# Fitting a nanobody to chorismate mutase

The surface this nanobody covers on Anaeromyxobacter chorismate mutase is built mostly from a loop, a short helix and the C-terminal tail. It offers leucine, valine and proline side chains, interspersed with charged residues.

Target sequence: MRGIRGATQIDANSVLAMEDGVAELCHAINDANGITQDEIVWAIFTVTHDLDADFPARAARVKGGWDRVPMICSREVPVPGSLPRTVRVLAHVDSGTPADARHVYLRGAKVLRPDLHK

Starting nanobody: QVQLVESGGGLVQAGGSLTLSCVASGRTSDVVVTGWFRQAPGKEREFVAAIYFKNGSKNYADSVKGRFTISRDDAKNTVYLQMNSLKPEETAVYYCAAVEGLDGDDDDGNKVYWGQGTQVTVSS

In silico complex, binder last:
């Protein structure tokens, strides 16, 4: 069992931008960790306060391939200066084989963990 | 608190080069990442490049890979962005961003400090 973390930056505060960004993030998490949604026990999404056009969990369900994953959404702590338009996810994964988590940081969220990708 | 000052912007011909500098001052000991973002008129601020101080790991936006290089002079608290083969669409205000690390340094609400920006104009 392992916790997998991810983040991305959404291009704009709109339904389409949320769908595109979250779908990319969900697929990248699955690919990097070699998992399917059936191995995801639950996930929690957070959004920065400038993102209120859609729910990232809805985007994950309809475009991200996580339509059977239990998920909730919450708002991020509104620290001034924080990276804007950011979606974060914490997924609890239970695969049959123990493996190190591969955390996924995309788009502008790469500034938070540039060490994770070459 | 951390203060960031960008410099090195200016007017350059398409195909030309510029080097941007970001000098950090104040309480810099907790800064673990410095990166560059840019904002063209009427657009959102977008990621360009970042460097992780612990091991020098670097990351770039796909649009600039192979043309831009980020580097750091630790002794001067300075991060550089070498921009080569510049295109007119890269005209923007370039901002430096410093990311504070905490124990664990796992990205949970890292505080980010922003500079005032430096204008880069690429003429065709």
């Amino acid at each position: 069992m392992r916790g997998i973390r991810g983040a991305t930056q959404i291009d704009a505060n709109s339904v389409l931008a949320m769908e595109d960004g979250v779908a990319e993030l969900c697929h990248a998490i699955n690919d990097a960790n070699g998992i399917t949604q059936d191995e995801i026990v639950w996930a929690i999404f957070t959004v920065t306060h400038d993102l209120d056009a859609d729910f990232p969990a809805r985007a994950a369900r309809v475009k991200g391939g996580w339509d059977r994953v239990p998920m909730i959404c919450s708002r991020e702590v509104p620290v001034p200066g924080s990276l804007p338009r950011t979606v974060r996810v914490l997924a609890h994964v239970d695969s049959g084989t123990p493996a190190d988590a591969r955390h996924v940081y995309l788009r502008g969220a790469k500034v938070l963990r540039p060490d994770l990708h070459k | 608190q951390v203060q960031l000052v960008e410099s090195g912007g200016g007017l350059v011909q398409a195909g030309g080069s510029l080097t941007l500098s970001c000098v950090a001052s104040g309480r810099t000991s907790d800064v673990v990442v410095t990166g560059w973002f840019r904002q063209a008129p009427g657009k959102e601020r977008e990621f360009v490049a970042a460097i992780y101080f612990k091991n020098g790991s670097k990351n770039y936006a796909d649009s600039v890979k192979g043309r831009f290089t980020i580097s750091r002079d630790d002794a001067k608290n300075t991060v550089y962005l070498q921009m080569n083969s510049l295109k007119p669409e890269e005209t923007a205000v370039y901002y430096c961003a410093a990311v504070e690390g905490l124990d664990g340094d796992d990205d949970d609400g890292n505080k980010v400090y922003w500079g005032q920006g430096t204008q880069v104009t690429v003429s065709s």

Residues are numbered sequentially along each chain, without an antibody numbering scheme. All structures and binding outcomes here are predicted rather than measured. A script chooses the substitutions, applying each set to the running best.

## Design 1: N55D/N110H/V112I

Problem: What happens when N55D in CDR2 joins N110H/V112I in CDR3?

Solution: Predicted binding is stronger, and this becomes the running best. All three positions previously only grazed the target. Now Asp55 forms a salt bridge with target Lys118, His110 rests against target Leu112, and Ile112 meets target Leu83 while making a backbone-to-backbone hydrogen bond with target Gly81. The substitutions arrive together, so none can take sole credit.

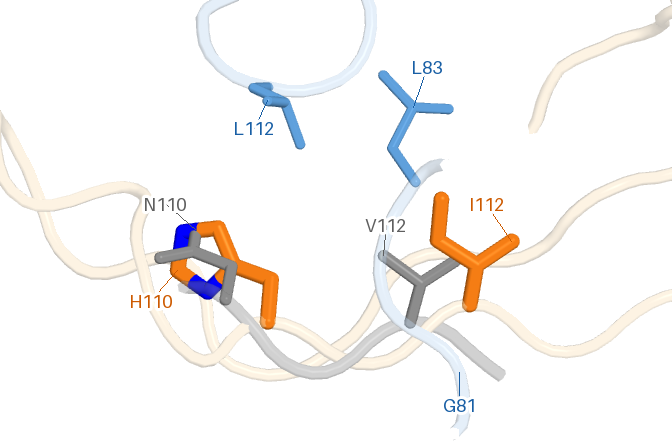
N110H/V112I beside target Gly81, Leu83 and Leu112, with old side chains gray, new ones orange and target residues blue. Only one of the repeated predictions is pictured each time, with dashes for its possible hydrogen bonds; the discussion ignores those that don't recur across predictions.

## Design 2: V33S

Problem: How does V33S, a small polar substitution in CDR1, fare?

Solution: It comes out ahead in the prediction and is carried forward. Serine keeps valine's contact with target Pro114 and adds a hydrogen bond to the backbone of target Val111. Even a hydrophobic residue has a polar backbone, and reaching it may explain the gain.

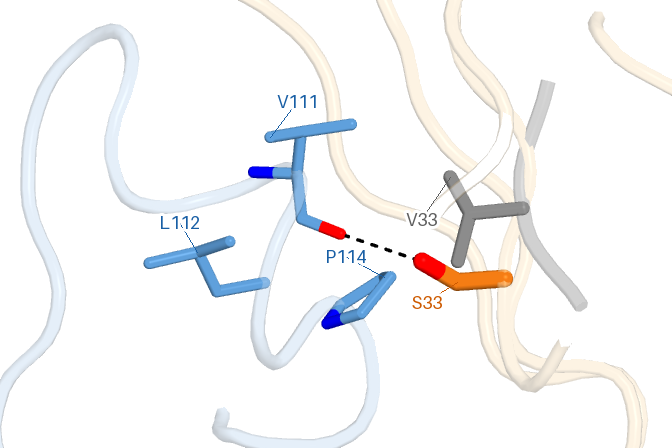
V33S with target Val111, Leu112 and Pro114.

## Design 3: Y52S

Problem: What does removing an aromatic ring from CDR2 with Y52S do?

Solution: Predicted binding is about the same, so Tyr52 stays. Serine still lies against target Pro114 and Asp115, suggesting that the ring's bulk adds little there.

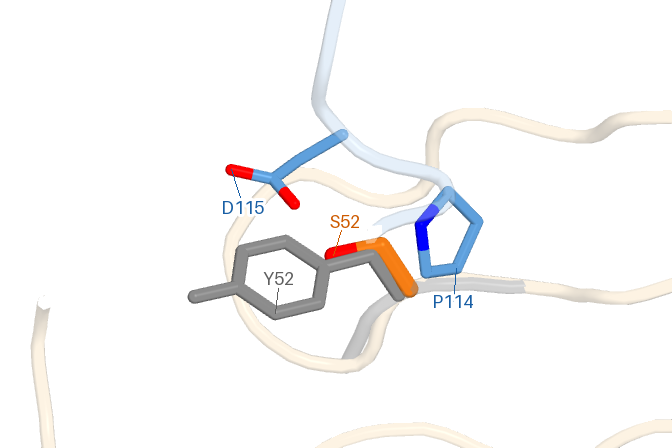
Y52S next to target Pro114 and Asp115.

## Design 4: D105W

Problem: How does D105W, an acid-to-aromatic substitution in CDR3, compare?

Solution: It scores level with the running best and is not kept. A backbone hydrogen bond to target Arg5 gives way to a glancing contact, and the large ring finds no substantial packing.

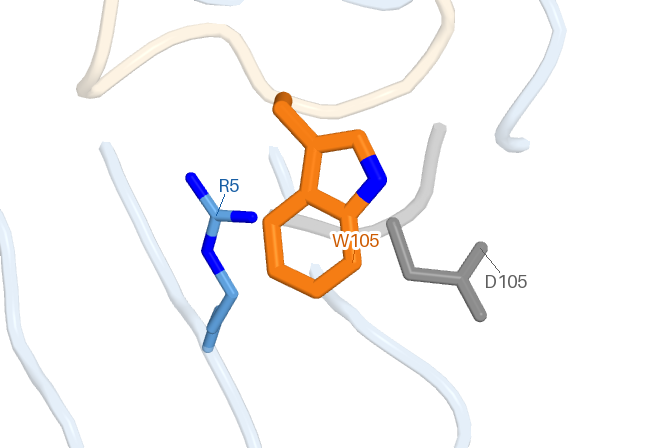
D105W near target Arg5, with the old binder laid onto the new pose.

## Design 5: H110R

Problem: What follows when H110R puts a long, positive side chain in CDR3?

Solution: Predicted binding is weaker, and His110 remains. Arginine trades packing against target Leu112 for a hydrogen bond to its backbone, but brings its charge close to target Arg113. Binder Ser33 also loses its hydrogen bond. Repulsion and disturbed neighbors plausibly outweigh the new bond.

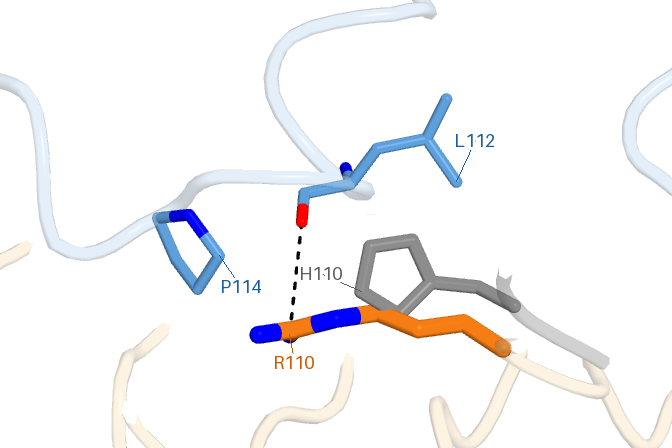
H110R with target Leu112 and Pro114.

## Design 6: S33R

Problem: And what does arginine do in CDR1, as S33R?

Solution: This design scores below the running best and is dropped. Contact with target Pro114 persists, but the hydrogen bond moves from the backbone of target Val111 to that of Leu112, against which binder His110 no longer packs. Arginine may be too long to share this space.

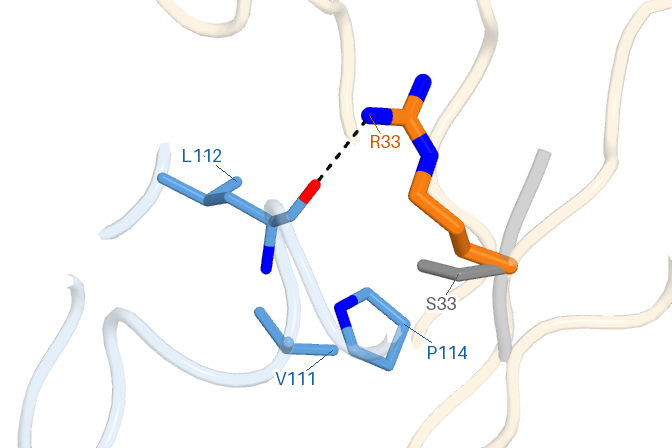
S33R alongside target Val111, Leu112 and Pro114.

## Design 7: Y52R

Problem: Where does Y52R, adding a positive charge to CDR2, leave the nanobody?

Solution: It is expected to be a stronger binder and becomes the running best. Arginine preserves tyrosine's packing against target Pro114 and Asp115 and adds a salt bridge to Asp115. That pairing apparently outweighs the nearby positive charge of target Arg113.

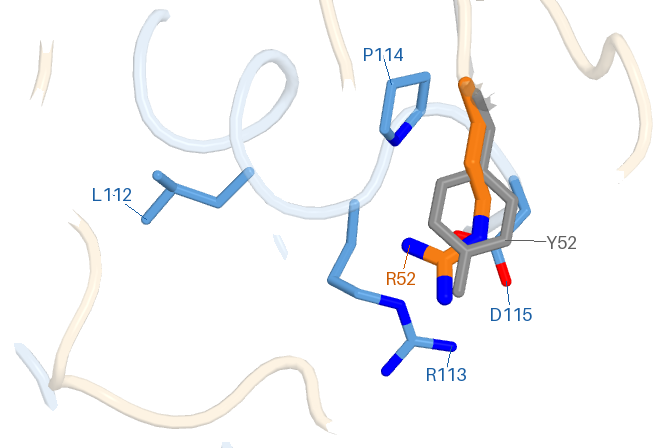
Y52R with target Leu112, Arg113, Pro114 and Asp115.

## Design 8: I112Q

Problem: What is the effect of I112Q, a hydrophobic-to-polar substitution in CDR3?

Solution: It falls far behind in the prediction, so Ile112 stays. Glutamine contacts target Ser82 and Leu83 and hydrogen bonds to the Leu83 backbone, but the backbone bond to target Gly81 disappears. So does the one between binder Tyr60 and target Lys110, hinting that the nanobody sits differently.

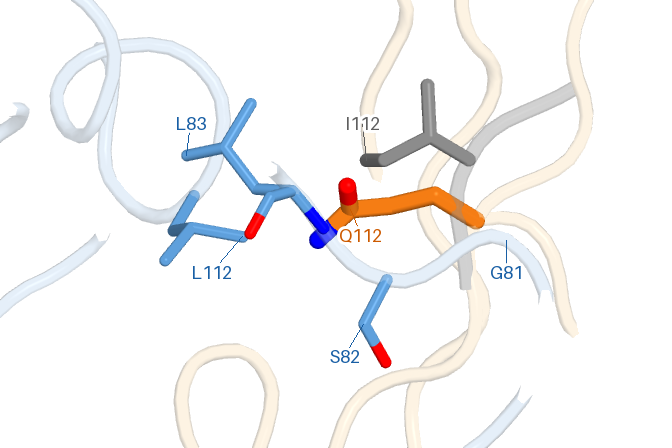
I112Q among target Gly81, Ser82, Leu83 and Leu112.

## Design 9: D108R

Problem: What comes of reversing a CDR3 charge with D108R?

Solution: The result is expected to be a weaker binder and is set aside. Aspartate only brushes target Arg5, and arginine only brushes target Arg88. Positive charge may be unwelcome near these arginines, and binder Tyr60 loses its backbone bond to target Lys110, but the local contacts explain little.

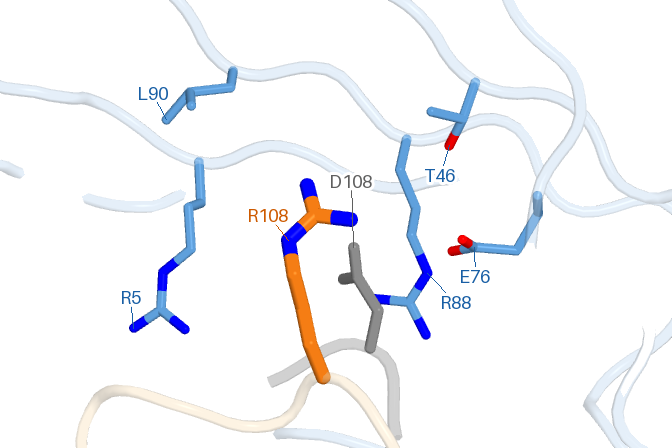
D108R with target Arg5, Thr46, Glu76, Arg88 and Leu90.

## Design 10: I112L

Problem: Does moving a side-chain branch in CDR3 with I112L matter?

Solution: The prediction is essentially a tie, and the running best stands. Like isoleucine, leucine nestles against target Leu83 and keeps the backbone bond to target Gly81. Either aliphatic shape seems to fit.

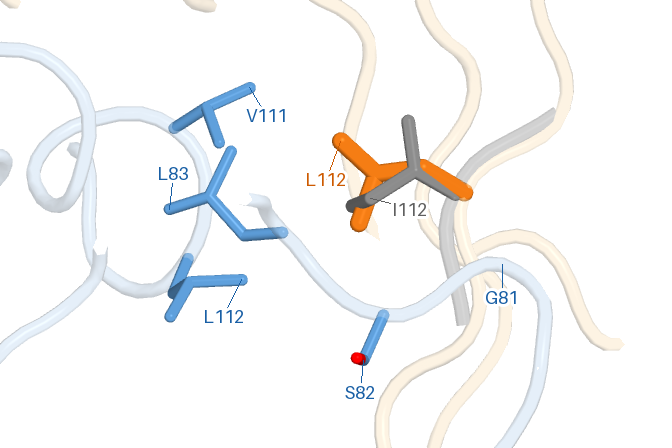
I112L beside target Gly81, Ser82, Leu83, Val111 and Leu112.

## Design 11: D55A

Problem: What happens when D55A trims a CDR2 acid to a methyl group?

Solution: It comes out behind in the prediction, so Asp55 is retained. In the running best, this aspartate no longer shows its salt bridge to target Lys118 and merely skims target Asp115, while alanine has no consistent contact. Longer-range attraction could matter, but the contacts do not explain the drop.

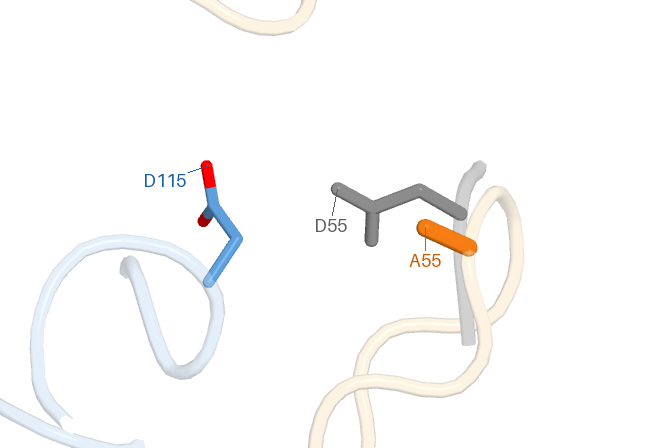
D55A near target Asp115.

## Design 12: G35L/I51L/D108N

Problem: How does G35L/I51L/D108N, with one substitution in each CDR, perform?

Solution: It scores far below the running best and is discarded. Binder Gly35, Ile51 and Asp108 lightly touched target Val111, Pro114 and Arg5, respectively. The new complex cannot be modelled reliably, so its contacts are unknown. Replacing glycine with leucine could cause crowding, but no single substitution can be blamed.

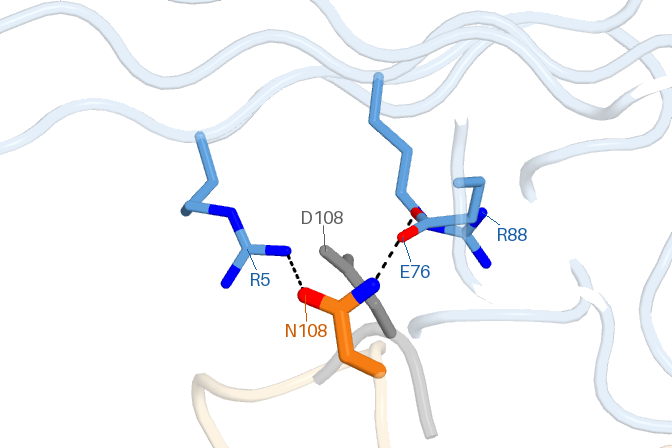
D108N with target Arg5, Glu76 and Arg88.

## Design 13: S33V

Problem: What does S33V, restoring the original CDR1 valine, do now?

Solution: Predicted binding hardly moves, and Ser33 stays. Valine packs against target Val111 and Pro114 but gives up the hydrogen bond to the Val111 backbone. Serine led in design 2, before Y52R, so its advantage may depend on its surroundings; the contacts do not settle this.

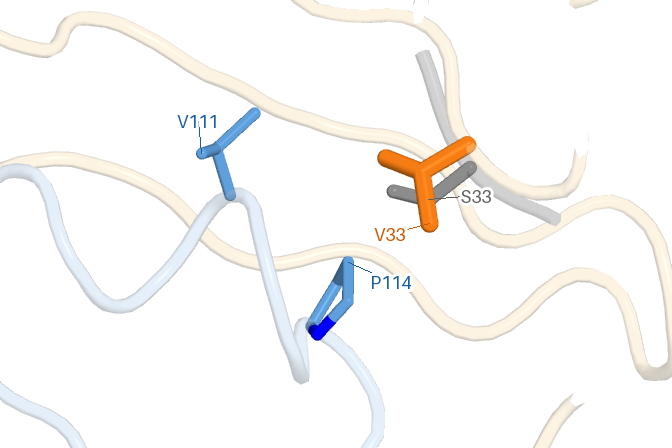
S33V next to target Val111 and Pro114.

## Design 14: S33D

Problem: How does an acid fare at the same position, with S33D?

Solution: Predicted binding weakens, leaving the running best unchanged. Aspartate keeps contact with target Pro114 but loses the bond to target Val111, and binder Asn59 loses its hydrogen bond to target Lys110. Unlike serine, a charged aspartate cannot donate a side-chain hydrogen bond, and unlike valine, it probably suits these nonpolar neighbors poorly.

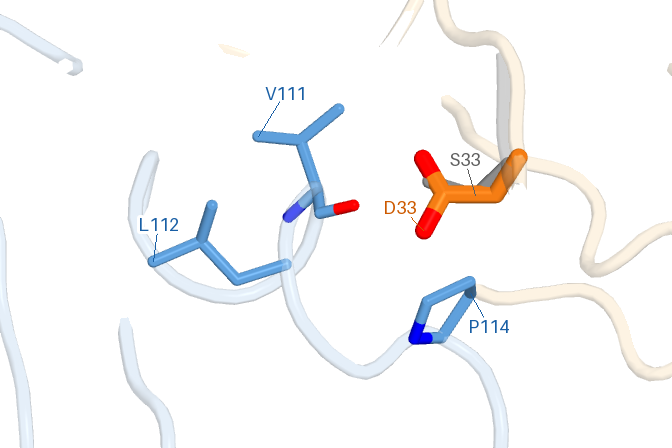
S33D with target Val111, Leu112 and Pro114.

## Design 15: I112Y

Problem: What does an aromatic ring in CDR3, from I112Y, bring?

Solution: Predicted binding is far weaker, and the substitution is not kept. Tyrosine lies against target Ser82, Leu83 and Leu112, yet the backbone bond to target Gly81 is lost, as is binder Tyr60's bond to target Lys110. Glutamine loses the same two bonds, suggesting that extra side-chain contact cannot make up for this altered fit.

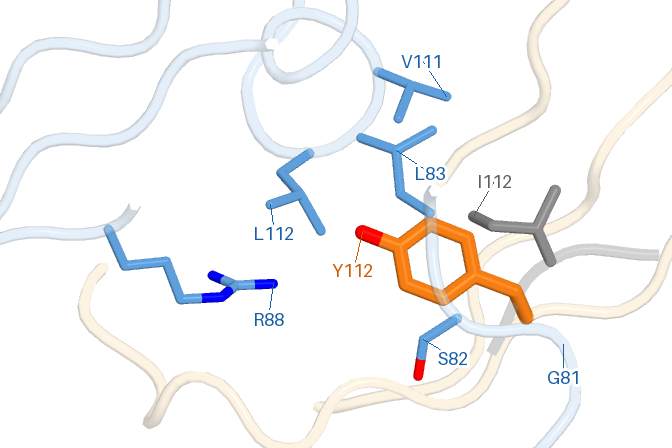
I112Y among target Gly81, Ser82, Leu83, Arg88, Val111 and Leu112.

## What this target wants

The overall best is design 7, which carries V33S/Y52R/N55D/N110H/V112I and comes out far ahead of the start, with a confidently predicted interface.

Final nanobody: QVQLVESGGGLVQAGGSLTLSCVASGRTSDVVSTGWFRQAPGKEREFVAAIRFKDGSKNYADSVKGRFTISRDDAKNTVYLQMNSLKPEETAVYYCAAVEGLDGDDDDGHKIYWGQGTQVTVSS

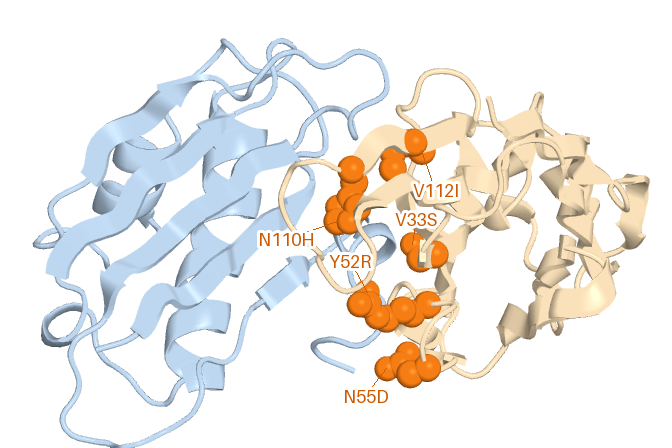
The whole final complex, with the target pale blue, the binder pale orange and side chains that differ from the start as orange spheres.

The predictions favor a binder that covers the target's hydrophobic residues while hydrogen bonding to the backbone around them. Binder Phe37, Phe47, Ala50 and Val99 gather around target Val111, Glu44 pairs with target Arg85, and Asn59 and Tyr60 bond to target Lys110. These binder positions are never varied, so their preferences remain untested.

Among the varied positions, the predictions favor isoleucine or leucine at binder 112, covering target Leu83 and preserving the backbone bond to target Gly81. Binder 52 does best with arginine, paired with target Asp115. Binder 33 calls for something small and uncharged, with serine matching or beating valine. Histidine suits binder 110, against target Leu112, and the aspartates at binder 55 and 108 are worth keeping despite their sparse contacts.

On the binder, the predictions argue against glutamine or tyrosine at 112, either charge at 33, and arginine at 108 or 110. Added positive charge appears to pay only where an acidic partner on the target is within reach.